Side-chain changes in a minibinder against Cas2

The target was the CRISPR-associated endoribonuclease Cas2 from Planctomycetota: MARKKRLNSLSDWHFMWVFCMFDLPVKTEKQIRRATAFRNLLLDEGFVMKQFSIYIKPTGTFSTARGLVKKLSSLIPDGGLVSFMYVTDRQFALVENFIGDMPTTNEEFIRRQHEQLTLF

The starting binder had 90 residues: MAYGVLVYADGKQVVRRVDSLEEALAFADEELRRAGDPVPPEVLERIERRLRAGASESGFSRSAPDRRGRPAGVTALHIRRLTEAEARAR

Predicted starting complex, target first:
Amino acid sequence: MARKKRLNSLSDWHFMWVFCMFDLPVKTEKQIRRATAFRNLLLDEGFVMKQFSIYIKPTGTFSTARGLVKKLSSLIPDGGLVSFMYVTDRQFALVENFIGDMPTTNEEFIRRQHEQLTLF
Amino acid sequence: MAYGVLVYADGKQVVRRVDSLEEALAFADEELRRAGDPVPPEVLERIERRLRAGASESGFSRSAPDRRGRPAGVTALHIRRLTEAEARAR
């Protein structure tokens, strides 16, 4: 009888996705500049736009994801409403996307945005 | 030493454990090419340098909306070194 290994390798590690969802004030030029700066900060940190006002980034662990969110939370523009959501890689694989009445992939949904490459 | 690799491309996510950085980079390159979204060798070389220099993780994120004739959208690669506990927990 083969010795049964613990299954820790199947459930002991995973990646995390961080979703940043925001509504930032943009009524004045100062507010517009600050909102733009926050959006650029997300891009510089390796986020990509999934859809308007929703940016996503894979991270290594929950601890790494928490550290990233703590850093970003200190830089939120005054009056901004910002939520961060942590999603495991297994949960992210379950995301469903649609355009109009037809199902589609995350790729097609995002394809309508500007091209950007961010190394980290 | 063991590494975790996440590749997101072509609307699909693949997560794999490998036993060396060389295997991690080769797997990432193969998955990106298979998805029709290869990256310049310099991107993978930079990731390799950062991990060999001691970073616990490295990768890239790319969005390419509306690239006429290309199915590229969000592409993401994340390679991380597993801790000894994670590596032993096979």
């Amino acid at each position: 009888m083969a010795r049964k290994k613990r299954l820790n390798s199947l459930s002991d590690w995973h990646f995390m996705w961080v979703f940043c969802m925001f509504d930032l004030p943009v009524k004045t030029e100062k507010q517009i500049r600050r909102a733009t700066a926050f959006r650029n900060l997300l891009l510089d940190e390796g986020f990509v736009m999934k859809q308007f006002s929703i940016y996503i980034k894979p991270t290594g662990t929950f601890s790494t994801a928490r550290g990233l969110v703590k850093k970003l939370s200190s830089l939120i523009p005054d009056g901004g409403l910002v939520s961060f959501m942590y999603v495991t890689d297994r949960q992210f694989a379950l995301v469903e996307n649609f355009i109009g009445d037809m199902p589609t992939t995350n790729e097609e949904f995002i394809r309508r945005q500007h091209e950007q490459l961010t190394l980290f | 030493m063991a590494y975790g690799v996440l590749v997101y491309a072509d609307g699909k996510q693949v997560v794999r454990r490998v036993d060396s950085l060389e295997e991690a980079l080769a797997f990432a390159d193969e998955e990106l090419r298979r998805a029709g979204d290869p990256v310049p060798p310099e991107v993978l070389e930079r990731i390799e340098r950062r991990l060999r220099a001691g970073a616990s993780e490295s990768g890239f994120s790319r969005s390419a909306p509306d690239r006429r004739g290309r199915p590229a959208g969000v592409t993401a690669l994340h390679i991380r070194r597993l801790t000894e506990a994670e590596a032993r927990a096979r």

The site combined the target's aromatic W13, F15, W17 and F92 with hydrophobic strand residues such as V48, I56 and P58. Target D89, T64 and the G60 backbone offered polar partners, and the binder faced this surface with four strands. All structures and effects on binding were computed, reflecting a prediction model's assessment of the interface rather than measurement. Each design modified the incumbent, the best binder so far, and was compared with it.

Design 1, L82→M + E86→A, ranked far lower than the start. Binder L82, in a loop, and E86, in the third helix, had both rested against target W13. Flexible methionine and short alanine may have covered that ring poorly, but the variant could not be placed reliably.

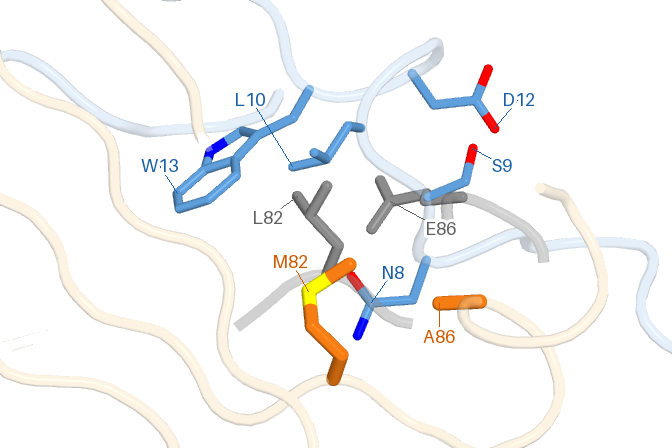
L82→M + E86→A beside target D12 and W13, with old side chains gray, new ones orange and target residues blue. In every panel, a dashed line is a polar contact in that particular model; the text goes by what most predictions agree on, which may be fewer bonds.

Design 2, E57→Q + A76→K, was predicted to impair binding. On the binder's third strand, glutamine kept the hydrogen bond to the target's G60 backbone but left T64. On the fourth, alanine had touched target P58, whereas lysine also reached W17, V48 and I56, bonding to the I56 backbone. The binder shifted and lost contacts elsewhere, perhaps because a long, charged side chain suited this hydrophobic patch badly.

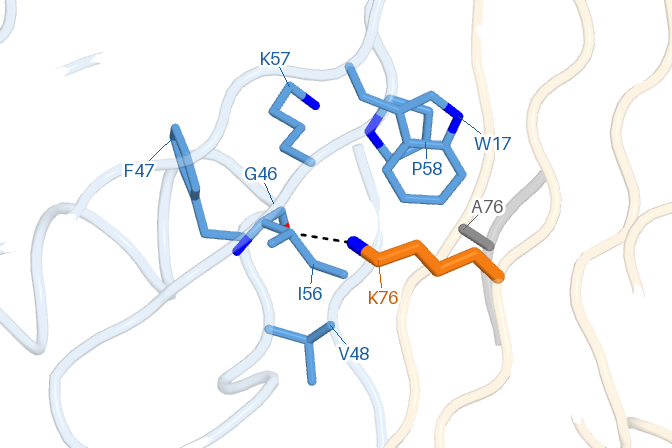
A76→K among target W17, V48, I56 and P58.

With design 3, R17→I + R80→Y, predicted affinity decreased sharply. Binder R17, on the second strand, had lain against target W13. R80, on the fourth, had met target F15, G60 and T61 and hydrogen-bonded to the G60 backbone. Either arginine could have mattered, and no dependable complex emerged to distinguish them.

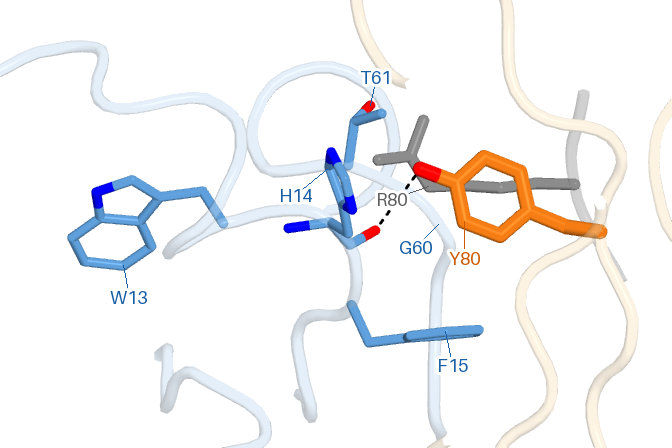
R80→Y near target F15, G60 and T61.

Design 4, S58→V + R62→Y, ranked much lower. On the binder's third strand, S58 had bonded to the backbone of target F120, and R62 had contacted Q116 and L117. The changes may have disturbed pairing with the target's tail, though the new arrangement was uncertain.

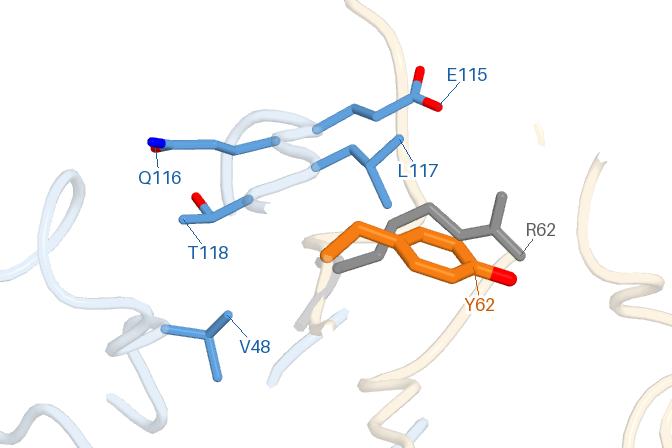
R62→Y, overlaid on the earlier pose, near target Q116 and L117.

Design 5, P65→R + A85→I, was predicted to improve binding greatly and became the incumbent. Proline on the binder's third strand had touched target E115. Arginine instead packed against target M49, hydrogen-bonded to Y55 and paired backbone to backbone with Q113. Unlike proline, it has a backbone NH and a long polar side chain, which plausibly helped. Binder I85, in the third helix, only grazed target S11, but neither change was tested alone.

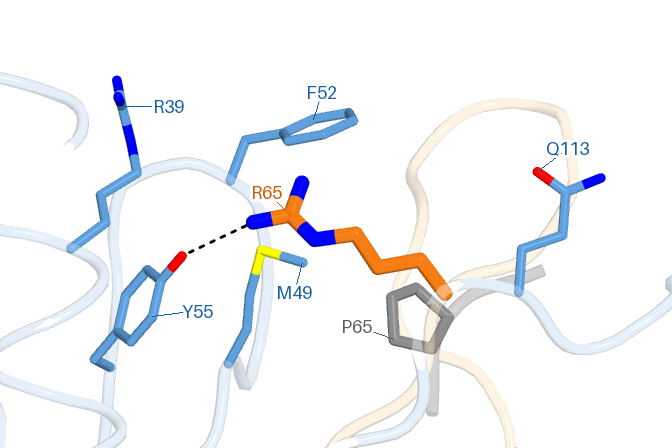
P65→R near target M49, Y55 and Q113, with the old binder overlaid on the new pose.

Design 6, G11→F + R62→E, ranked higher, and both changes were carried forward. Where the binder's loop glycine had scarcely reached target N97, phenylalanine lay against N97 and I99. Binder R62 had formed a salt bridge with target E115 but also sat near positively charged R112; glutamate merely brushed V48. Added packing, relief of repulsion or the accompanying shift in pose could explain the gain.

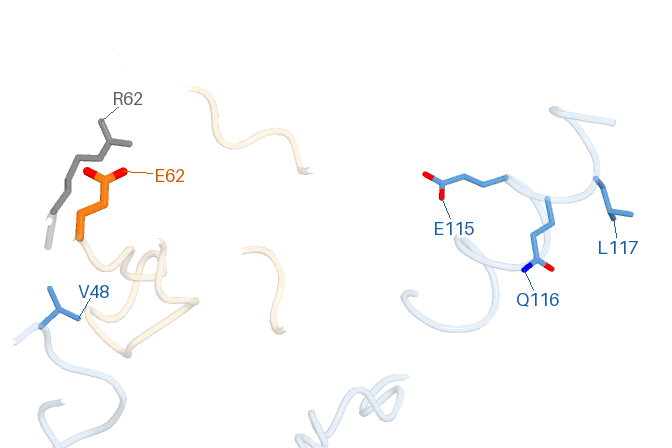
R62→E near target V48 and E115.

For design 7, Q13→K + E57→A, predicted affinity decreased steeply. Binder Q13, on the second strand, had hydrogen-bonded to target W17 and the D89 backbone, and E57 to target T64 and the G60 backbone. No trustworthy pose resulted. Lysine's side chain cannot accept a hydrogen bond and alanine's forms none, so both anchors may have suffered.

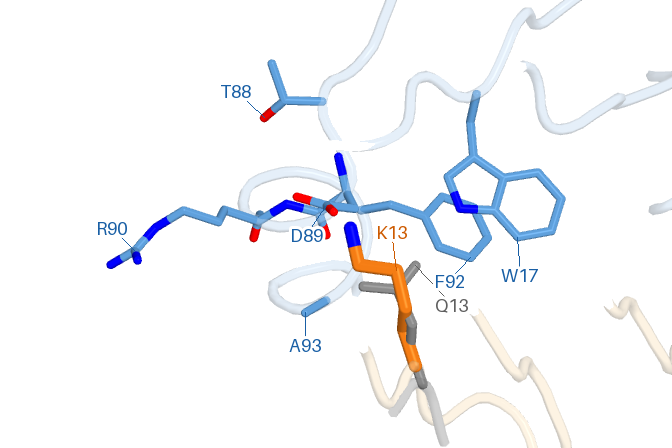
Q13→K, overlaid on the earlier pose, near target W17 and D89.

Design 8, F11→L + E86→Q, ranked lower. Leucine made a backbone hydrogen bond to target N97 but lost the ring's packing against N97 and I99. Glutamine left target W13 and hardly reached S11. The binder moved, and thinner coverage of both patches probably outweighed its gains elsewhere.

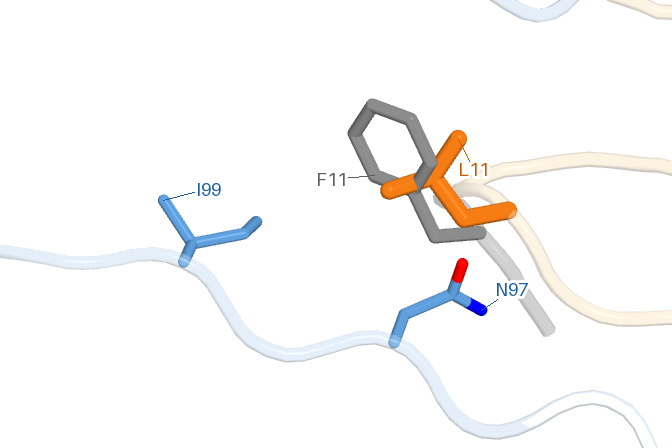
F11→L beside target N97 and I99.

Design 9, Q13→N + L82→F, was predicted to impair binding severely. Asparagine retained the bonds to target W17 and D89, now packing against F92 and A93, and phenylalanine still met W13. These local contacts did not explain so large a drop. The binder's shift may have, since its E57 lost target T64 and its R80 lost the bond to G60.

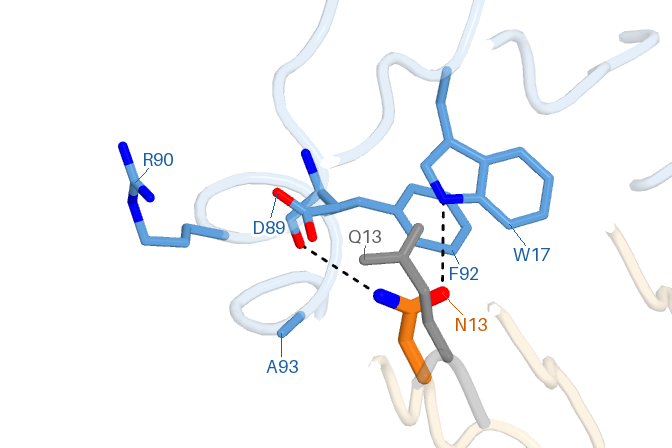
Q13→N among target W17, D89, F92 and A93.

In design 10, L6→F + R80→Y decreased predicted affinity. On the binder's first strand, phenylalanine added target P58 and D89 to leucine's F15 and W17. Tyrosine lay against target W13, F15 and T61 but lacked arginine's bond to G60. The larger rings may have displaced the binder, whose Y8 left target F92 and whose F11 left N97 and I99.

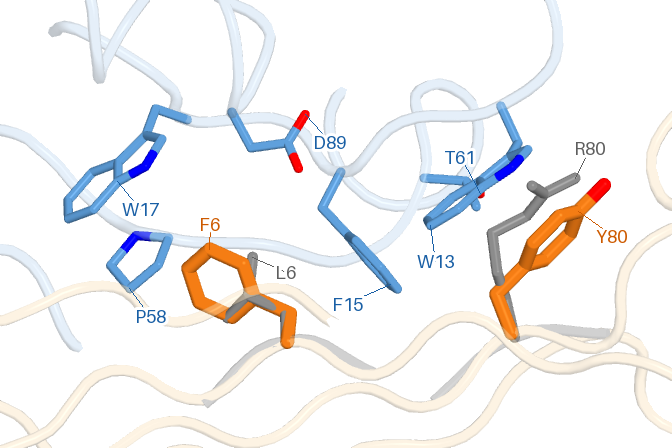
L6→F + R80→Y near target W13, F15, W17 and P58, with the old binder overlaid on the new pose.

Design 11, A76→R + R80→K, ranked far below the incumbent. Alanine had sat lightly by target W17 and P58; arginine pressed against P58 and bonded to the G46 backbone. Lysine kept target F15 and gained T61 but lost the G60 bond. As in design 2, a long cation at binder position 76 accompanied a shifted pose, suggesting limited room there.

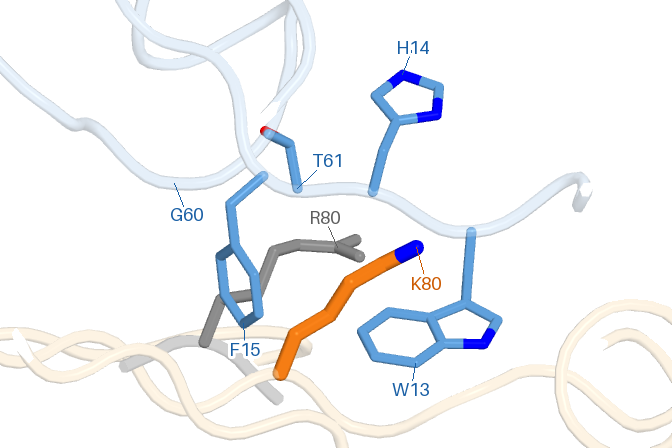
R80→K near target F15, G60 and T61.

Design 12, G4→Y + Q13→Y, brought a large decrease in predicted affinity. On the binder's first strand, Y4 engaged target H14 and F15, where glycine had only skimmed W13 and F15. Binder Y13 touched target W17 and D89 without glutamine's hydrogen bonds. The binder repositioned, and the added aromatic surface apparently did not repay the losses.

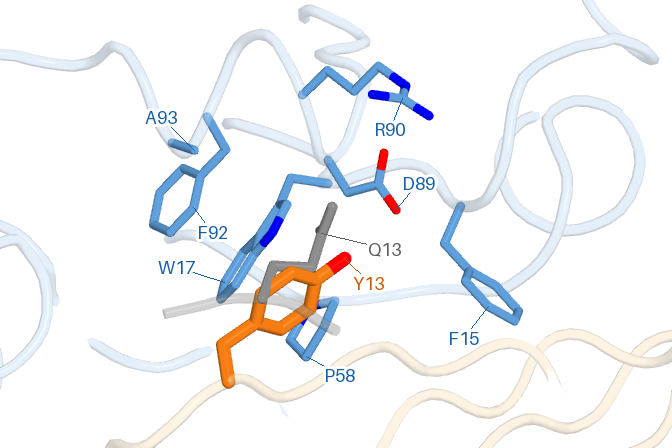
Q13→Y among target W17, D89 and F92.

Design 13, V15→S + H78→R, was predicted to impair binding heavily. Binder V15, on the second strand, had nestled against target W13, F15 and D89, and H78, on the fourth, against F15, P58 and T59. A small polar residue and a long charged one probably fitted this largely nonpolar surface poorly, although no reliable placement was found.

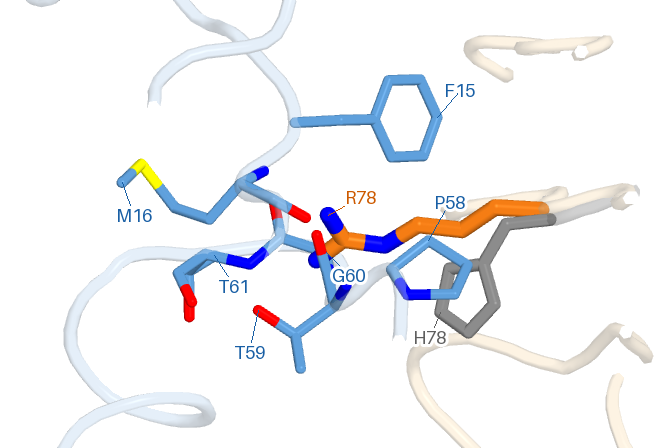
H78→R, overlaid on the earlier pose, near target F15, P58 and T59.

Design 14, Y8→F + E57→N, ranked lower. On the binder's first strand, phenylalanine preserved contact with target W17 and F92 and added V48. The shorter asparagine lost glutamate's bonds to target G60 and T64, making it the likelier cause, though the binder also shifted and its F11 left N97 and I99.

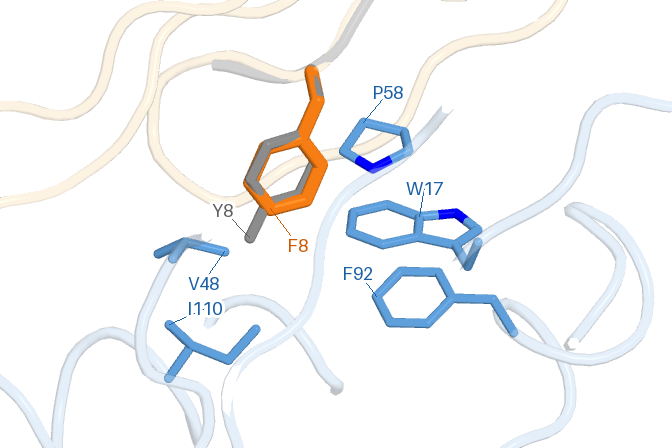
Y8→F near target W17, V48 and F92, with the old binder overlaid on the new pose.

With design 15, Q13→K + E57→Q, predicted affinity decreased greatly. The pose was too uncertain to show whether the bonds to target W17, D89, G60 and T64 survived. A milder replacement for binder E57 than in design 7 brought no rescue, casting suspicion on the shared lysine without isolating it.

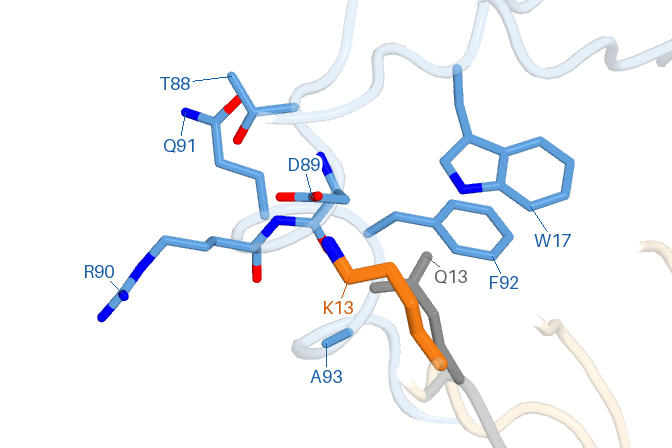
Q13→K, overlaid on the earlier pose, beside target W17, D89 and F92.

Design 16, E62→R + L82→I, ranked much lower. Arginine reached target L117, where glutamate had brushed V48, and isoleucine kept leucine's contact with W13. The binder's second helix gained contacts with the target's tail, while binder F11 lost I99 and E57 lost T64. Engaging the tail may have been a poor trade.

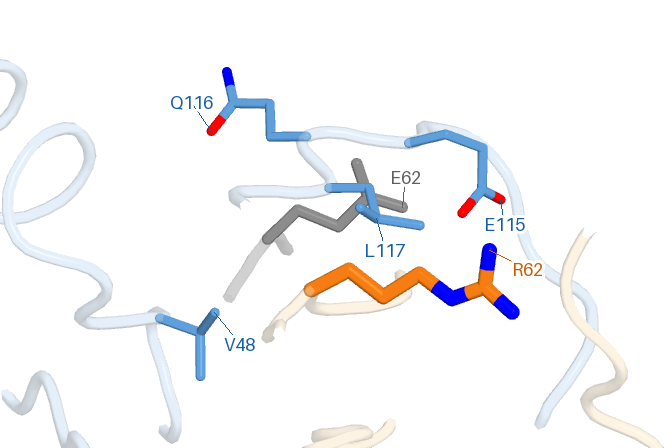
E62→R near target V48 and L117.

The best overall was design 6, which carried G11→F + R62→E + P65→R + A85→I, ranked far higher than the start and had a confidently predicted interface: MAYGVLVYADFKQVVRRVDSLEEALAFADEELRRAGDPVPPEVLERIERRLRAGASESGFSESARDRRGRPAGVTALHIRRLTEIEARAR

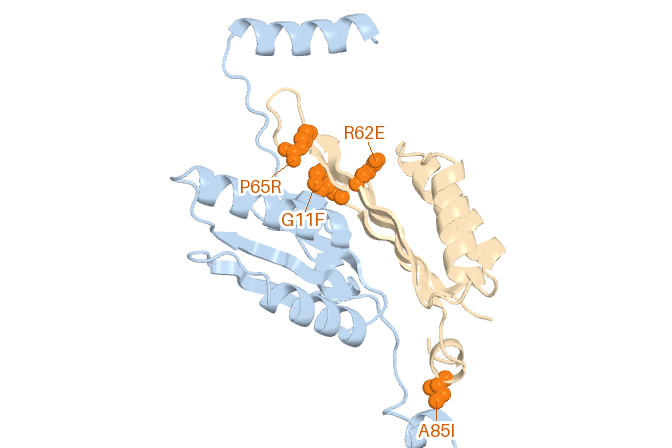
The final complex, with the target pale blue, the binder pale orange and side chains differing from the start as orange spheres.

The predictions favored a binder sheet that covered target W13, F15, W17 and F92 with medium-sized hydrophobic L6 and V15 and the rings of Y8 and H78, while binder R17, L82 and E86 surrounded W13. They favored polar side chains of suitable reach: glutamine at 13 for target W17 and D89, glutamate at 57 for G60 and T64, and arginine at 80 for the G60 backbone. An aromatic at binder position 11, against target N97 and I99, was favored together with glutamate at 62. So was arginine at 65 together with isoleucine at 85, although neither held a steady contact in the final complex.

The predictions disfavored designs that replaced those polar anchors, put long cations at binder position 76 or 78, altered the residues around target W13, or gained contacts while displacing established ones. Because changes always came in pairs, each single-position preference remained an inference.